Engineer: A lone histidine sits among tyrosines and acidic side chains in the mostly beta-strand site on our target, a DUF695 domain-containing protein from Betaproteobacteria.

The target sequence is: MQNSIRFFALLGWALLAGHAAADVQPKAPSPVVMVHFDYDEKDTARLRALERRLDRAVKRAGAGELGETELHRDGNDGYLYLYGASADRLYAVARPILKSSGWLTGMEVTLRRDAGAQTFPLRRDGAR

The starting nanobody is: QVQLVESGGGLVQPGGSLRLSCAASGRGFLIYWINWVRQPPGKGLEWVSGIHLFFGDTTYADSVEGRFTIIRDNDKKMVYLQMTSLKTEDTAVYYCARTSTAGGGIDYEGQGTQVTVSS

In silico complex, binder last:
Amino acid sequence: MQNSIRFFALLGWALLAGHAAADVQPKAPSPVVMVHFDYDEKDTARLRALERRLDRAVKRAGAGELGETELHRDGNDGYLYLYGASADRLYAVARPILKSSGWLTGMEVTLRRDAGAQTFPLRRDGAR
Amino acid sequence: QVQLVESGGGLVQPGGSLRLSCAASGRGFLIYWINWVRQPPGKGLEWVSGIHLFFGDTTYADSVEGRFTIIRDNDKKMVYLQMTSLKTEDTAVYYCARTSTAGGGIDYEGQGTQVTVSS
């Protein structure tokens, strides 16, 4: 399997040129960084502190903002969402904060780039 | 932890249509691309199409673009491959598999679903 070489530069230009005339509704903004993580309700205060720290850091950097965290009780997991123009810039700001959060486990990061979305694991500092 | 099960294969005539289904289960499925790949008789594995479950971005192999449509239904945890204008060369066992990128390395675990295009 390999279609990553077929990046959408030409299709992107064609879509931009034709897109403005035909749209019925604008799409809602979507995040460009997702962090999927293990979550237990015991960690709610830690999560809220992490959310505040992430949001402040990305806003101070002019990189974007943190959206509403999505929690799934049935899976003991959650999603953090970062919004902004550049997934790489948001992640550069967020990464050290995420790694320094000792309670945060099972992190998987998704970055949405022009070439497509990519997902990879992230280990916290001090993890074996 | 995401498990994928394929279904919907069958025998169709050239020019016909068929919809394959891929049922997903488990946690964290939104962060992955779901891909369809196929293995024609006596040949190696060939990537067909992919969709990112959260973002909805889609990609297609040249050989199927314009004839096949990959579709997600996240509420039902389903991915579909709608196939139209089928050709005899589309005959294969079709598998769905998750990957971290569209068209990236694919490990599949299901038995697949057989599609046979024959008059």

Analyst: Every structure and binding effect here comes from computation, not experiment. Numbering runs sequentially along each chain, not by an antibody scheme, and mutations are always in the binder.

Engineer: The first round is G to S at position 28, where the glycine grazes target H36, D77 and Y79. Does that improve or worsen binding?

Analyst: It greatly worsens predicted binding, leaving no reliable pose. The loop may need glycine's small size or flexibility in this setting. The start remains the parent sequence, the best design so far.

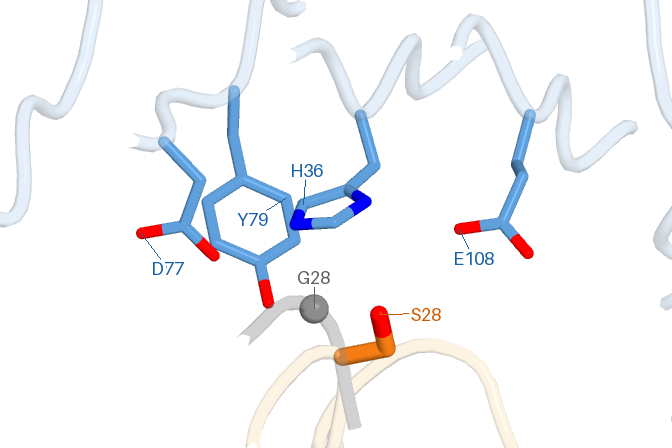
G to S at position 28 near target H36, D77, Y79 and E108, with the old residue gray, the new orange and the target blue. These views use one predicted model apiece and draw its polar contacts as dashes; the description keeps to bonds found in a majority of the models.

Engineer: Next come R to Y at position 27 and I to V at position 106. R27 forms a salt bridge with target D38, hydrogen-bonds to the backbone of G75 and N76, and rests on D77; I106 has no stable contact. Should the variant keep, gain or lose binding?

Analyst: It is expected to lose binding. The pose shifts, Y27 only brushes target D77, and V106 makes no lasting contact. Losing arginine's charge and hydrogen bonds is the likelier cause, though neither mutation is isolated.

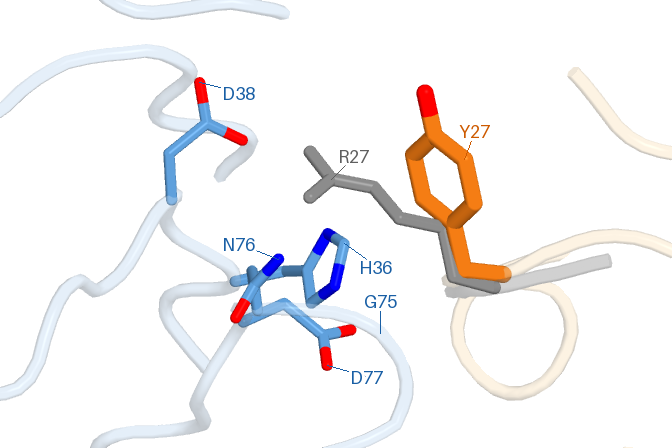
R to Y at position 27, with target H36, D38, G75, N76 and D77.

Engineer: From those same contacts, would R to L at position 27 with I to F at position 106 raise or lower binding?

Analyst: Lower it sharply, the predictions say, and no dependable pose emerges. Leucine cannot form a salt bridge either, although F106 may share the blame.

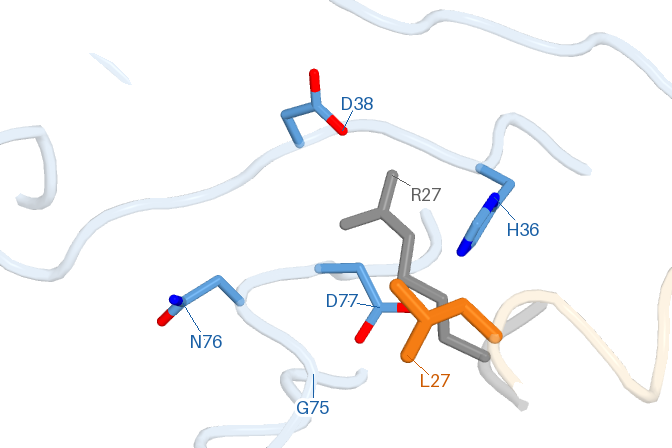
R to L at position 27, laid onto the earlier pose beside target D38, G75, N76 and D77.

Engineer: Binder H52 lies against target A117. Does H to F at position 52 make the binder less effective?

Analyst: Yes, less effective as modelled. F52 keeps target A117 and adds T110, while binder F55 reaches target S30. These added contacts don't explain the loss.

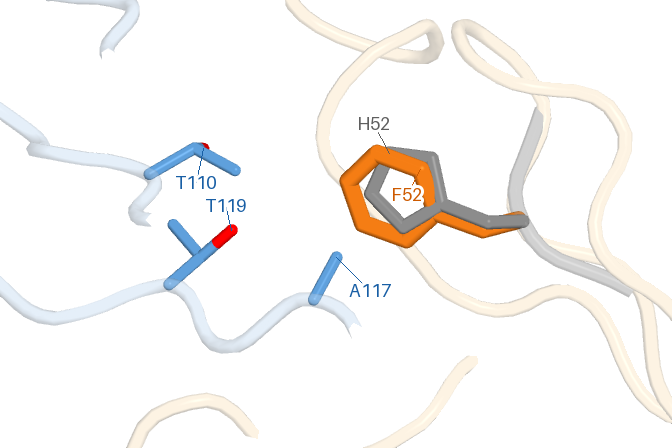
H to F at position 52, with target T110, A117 and T119.

Engineer: Tell me what G to D at position 103 does to affinity. The glycine has no regular target partner.

Analyst: It leaves predicted affinity about unchanged, and is not kept. The pose shifts and binder T101 trades target Q118 for T119. D103 finds no partner either, which may be why its charge matters little.

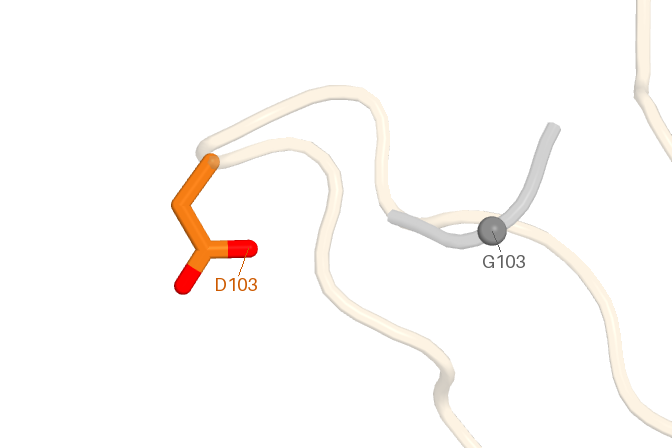
G to D at position 103, with the old binder laid onto the new pose and no target residue close enough to draw.

Engineer: Do N to W at position 35 and S to M at position 100 improve or worsen binding? N35 has no stable contact, while S100 touches target T119 and shares a backbone hydrogen bond with it.

Analyst: They worsen computed binding greatly. M100 keeps those contacts and W35 skims target A9, but the pose moves. Binder I31 loses target Y79, binder Y32 its bond to target E108, and binder F55 swaps target M34 for T110. Bulk at either position may displace the binding loops.

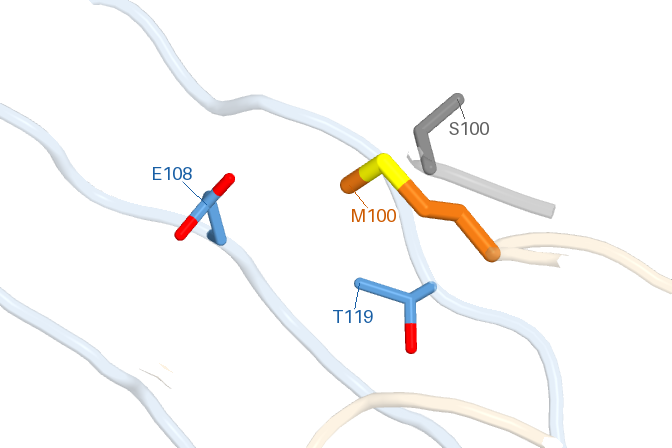
S to M at position 100, with target E108 and T119.

Engineer: Binder A102 has no lasting target contact. Would A to P at position 102 keep, gain or lose binding?

Analyst: It is predicted to gain, and becomes the parent sequence. P102 only grazes target A117, but in the shifted pose binder I31 meets target M34 and binder Y32 meets target T119. Proline restricts the backbone, so it may hold the loop in a useful shape.

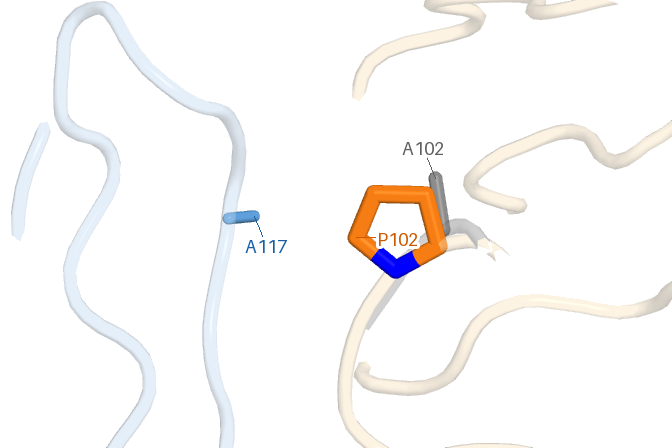
A to P at position 102, beside target A117.

Engineer: Now take G to I at position 28 and W to I at position 33. G28 skims target H36, D77 and Y79, and W33 hydrogen-bonds to the backbone of target A117. Would binding rise or fall?

Analyst: It is expected to fall steeply, with no trustworthy pose. Isoleucine cannot donate tryptophan's side-chain hydrogen bond and may crowd position 28; either could be responsible.

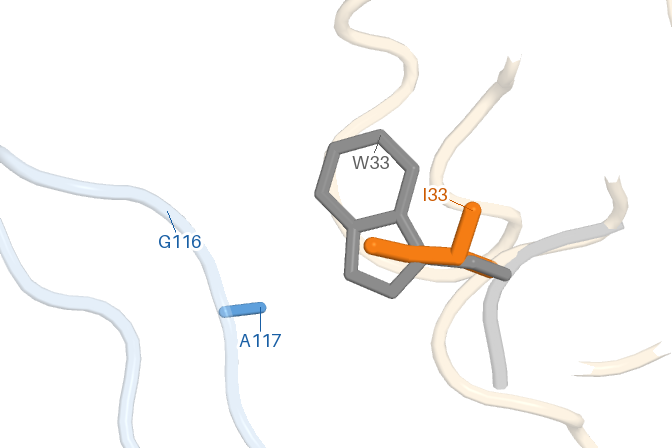
W to I at position 33, laid onto the earlier pose beside target G116 and A117.

Engineer: Do L to Q at position 30 and G to D at position 105 make the binder less effective? L30 now only brushes target Y79, and G105 has no stable contact.

Analyst: No, more effective in the predictions, and both enter the parent sequence. Q30 rests on target Y79 and hydrogen-bonds to it, while D105 has no steady partner. An amide suits tyrosine's hydroxyl, but the credit cannot be assigned to one mutation.

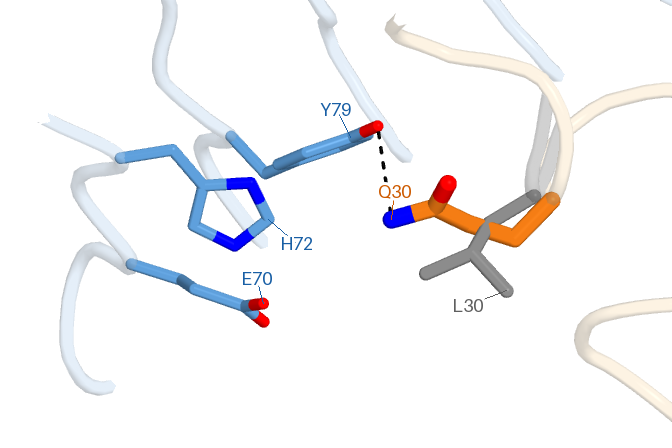
L to Q at position 30, with target E70, H72 and Y79.

Engineer: What does G to S at position 28 do to affinity in this parent sequence? The glycine backbone now hydrogen-bonds to target Y79.

Analyst: It leaves modelled affinity roughly unchanged, so the parent sequence stands. S28 lies against target H36 and hydrogen-bonds to E108. Binder Y32 gains packing against target E108, but binder I31 loses target H36, so the changes may cancel. The large penalty of the first round evidently depends on the surrounding sequence.

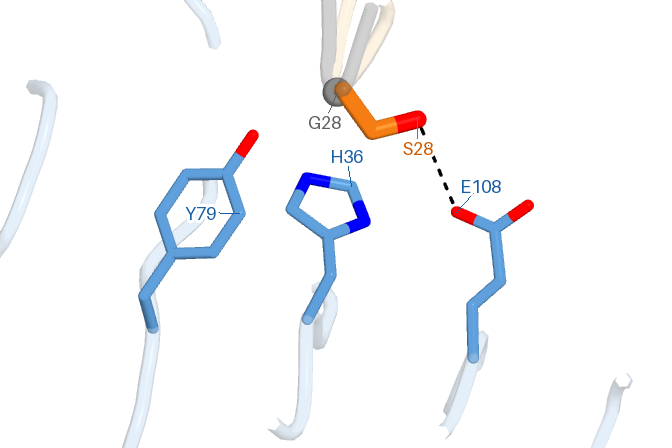
G to S at position 28, with target H36, Y79 and E108.

Engineer: Consider Y to K at position 32 with H to W at position 52. Y32 hydrogen-bonds to target E108 and touches T119; H52 touches target A117. Is binding better or worse?

Analyst: Far worse, as predicted, and no credible pose forms. Lysine might seem a match for glutamate, but it gives up the aromatic ring. Tryptophan may also suit position 52 poorly, as phenylalanine seems to.

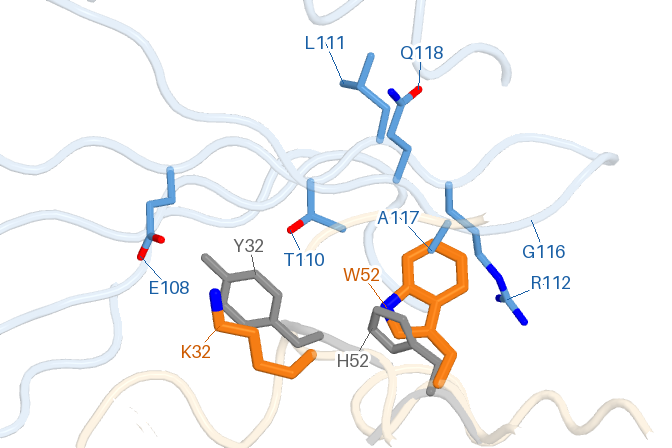
H to W at position 52 and Y to K at position 32, laid onto the earlier pose near target E108, T110, R112 and A117.

Engineer: How about Q to M at position 30 and I to V at position 31? Q30 bonds to target Y79. I31 nestles against target M34, H36, Y79, E108 and T119, with a backbone bond to T119. Is binding kept, gained or lost?

Analyst: It is expected to be kept, though the pair is not adopted. The pose shifts, M30 only grazes target Y79, and V31 loses target H36 and E108 but holds the rest. New packing of binder Y32 against target E108 may compensate.

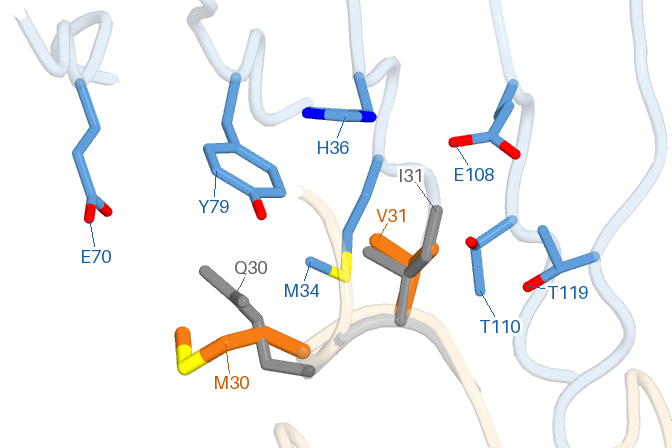
I to V at position 31 and Q to M at position 30, with target M34, H36, Y79, E108 and T119.

Engineer: Binder F54 sits against target P31, M34 and Y81. Would F to W at position 54 raise or lower binding?

Analyst: Lower it greatly, by prediction. W54 touches the same residues, but the pose shifts, suggesting that this hydrophobic patch takes the larger ring only by moving the binder.

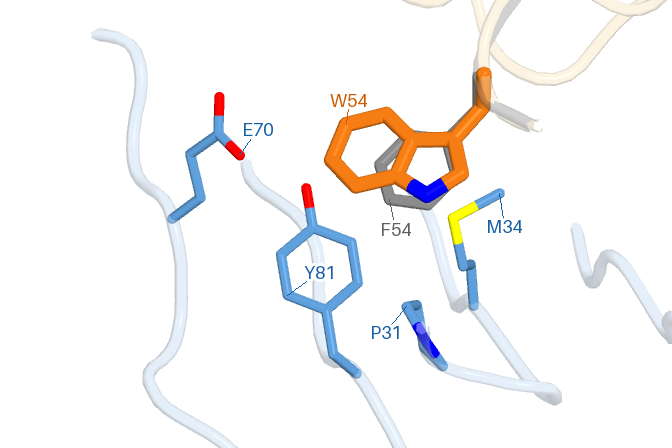
F to W at position 54, with target P31, M34, E70 and Y81.

Engineer: Do F to Y at position 54 and S to I at position 100 make the binder less effective? F54 has that same patch, and S100 now bonds to the backbone of target T119 through both backbone and side chain.

Analyst: Yes, far less effective as computed. Y54 keeps the patch and binder R27 gains a salt bridge with target D77, but I100 touches target T119 without hydrogen bonds. That loss, or a hydroxyl in a greasy patch, could explain it.

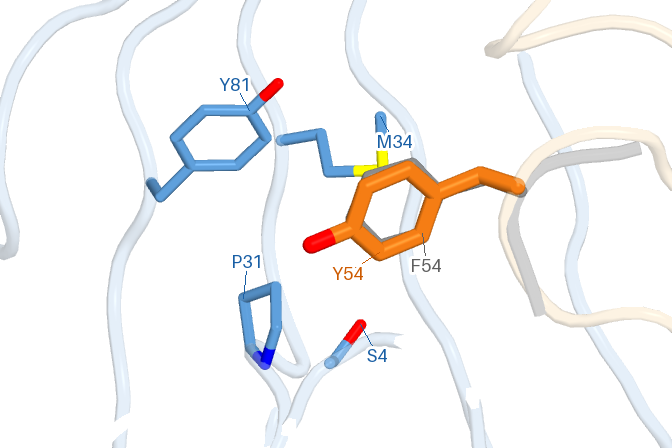
F to Y at position 54, with target S4, P31, M34 and Y81.

Engineer: Tell me what I to L at position 31 and S to T at position 100 do to affinity. I31 spans target M34, H36, Y79 and E108, and both old residues bond to target T119.

Analyst: They lower predicted affinity. L31 keeps all its partners, while T100 keeps the backbone bond but replaces the side-chain bond with packing. That exchange or leucine's different shape may be the cost.

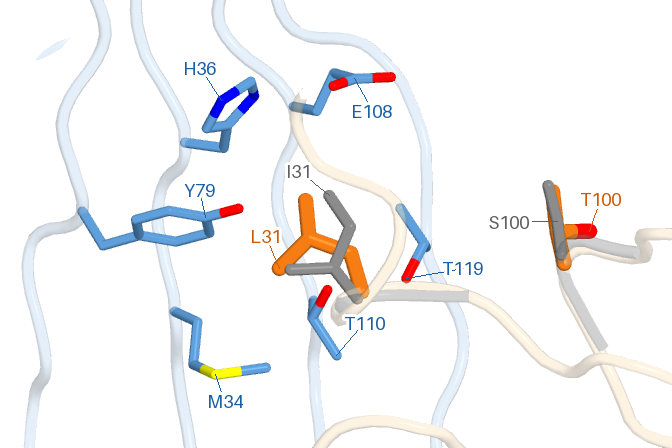
I to L at position 31 and S to T at position 100, with target M34, H36, Y79, E108 and T119.

Engineer: Next is G to S at position 28 with T to S at position 101. G28 bonds through its backbone to target Y79, and T101 leans on target Q118. Does the pair improve or worsen binding?

Analyst: It improves predicted binding, and both join the parent sequence. S28 again engages target H36 and E108, and S101 keeps target Q118. The pose shifts, bringing binder R27 against target G75, and binder W33 and P102 against target G116. Binder I31 loses target H36, and binder S100 its side-chain bond. Since S28 alone is neutral in this background, the smaller residue at 101 probably helps, alone or together with it.

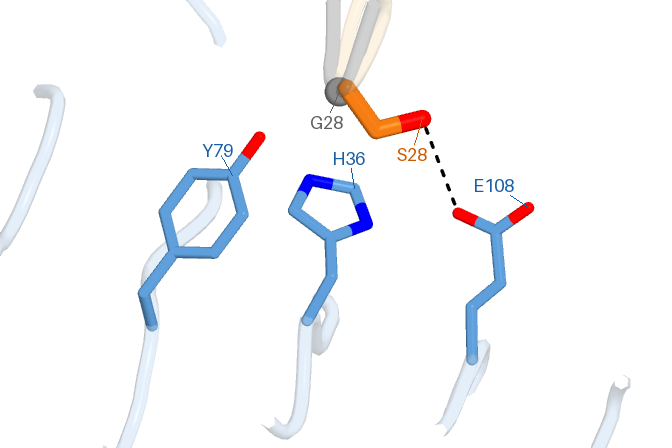
G to S at position 28, beside target H36, Y79 and E108.

Engineer: Take R to L at position 27 and S to N at position 28. R27 bridges to target D38 and contacts H36, G75, N76 and D77; S28 engages target H36 and E108. Is binding kept, gained or lost?

Analyst: A large loss is expected. In a shifted pose, N28 hydrogen-bonds to target H36 and E108, but L27 merely brushes target D77. Arginine's lost network is the likely reason, as every variant without it fares worse.

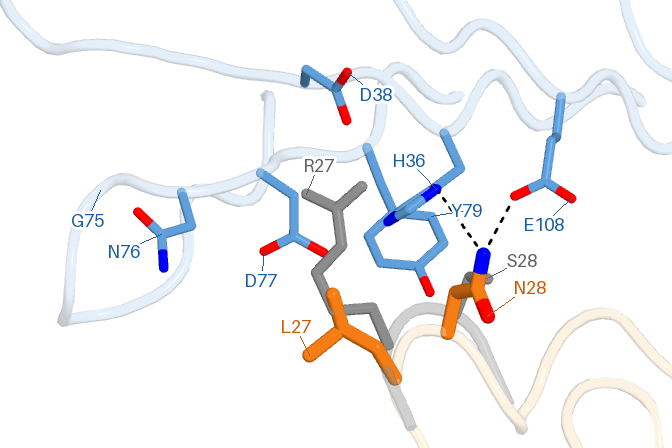
R to L at position 27 and S to N at position 28, with target H36, D38, D77 and E108.

Engineer: Which design comes out best?

Analyst: The one with G to S at position 28, L to Q at position 30, T to S at position 101, A to P at position 102 and G to D at position 105. It is predicted to bind far better than the start, with a confidently modelled interface.

Its sequence is: QVQLVESGGGLVQPGGSLRLSCAASGRSFQIYWINWVRQPPGKGLEWVSGIHLFFGDTTYADSVEGRFTIIRDNDKKMVYLQMTSLKTEDTAVYYCARTSSPGGDIDYEGQGTQVTVSS

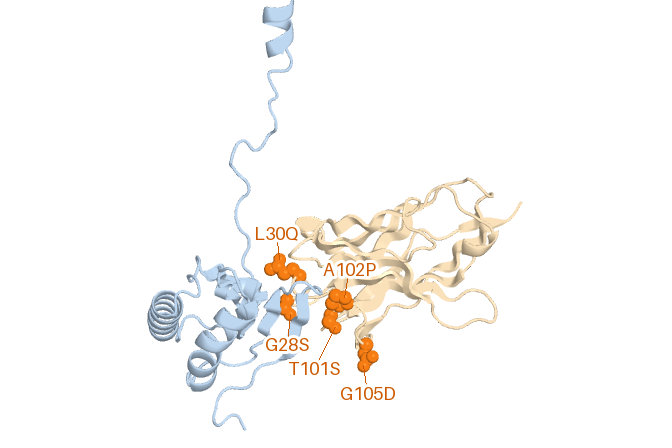
The whole final complex, with the target pale blue, the binder pale orange and side chains that differ from the start as orange spheres.

Engineer: So what does this target want from a binder?

Analyst: The predictions favor arginine at 27 facing target D38, isoleucine or perhaps valine at 31 against target M34 and Y79, and phenylalanine at 54 on target P31, M34 and Y81. They favor keeping binder Y32, W33 and S100 for hydrogen bonds to target E108, A117 and T119 respectively, and histidine at 52. Binder F55 and D57 meet target R112, but are never varied.

Around that core, they favor proline at 102, serines together at 28 and 101, and glutamine at 30 alongside aspartate at 105. They argue against larger rings at 52 or 54 and, on the evidence of paired mutations, against hydrophobic replacements at 27 or extra bulk at 100.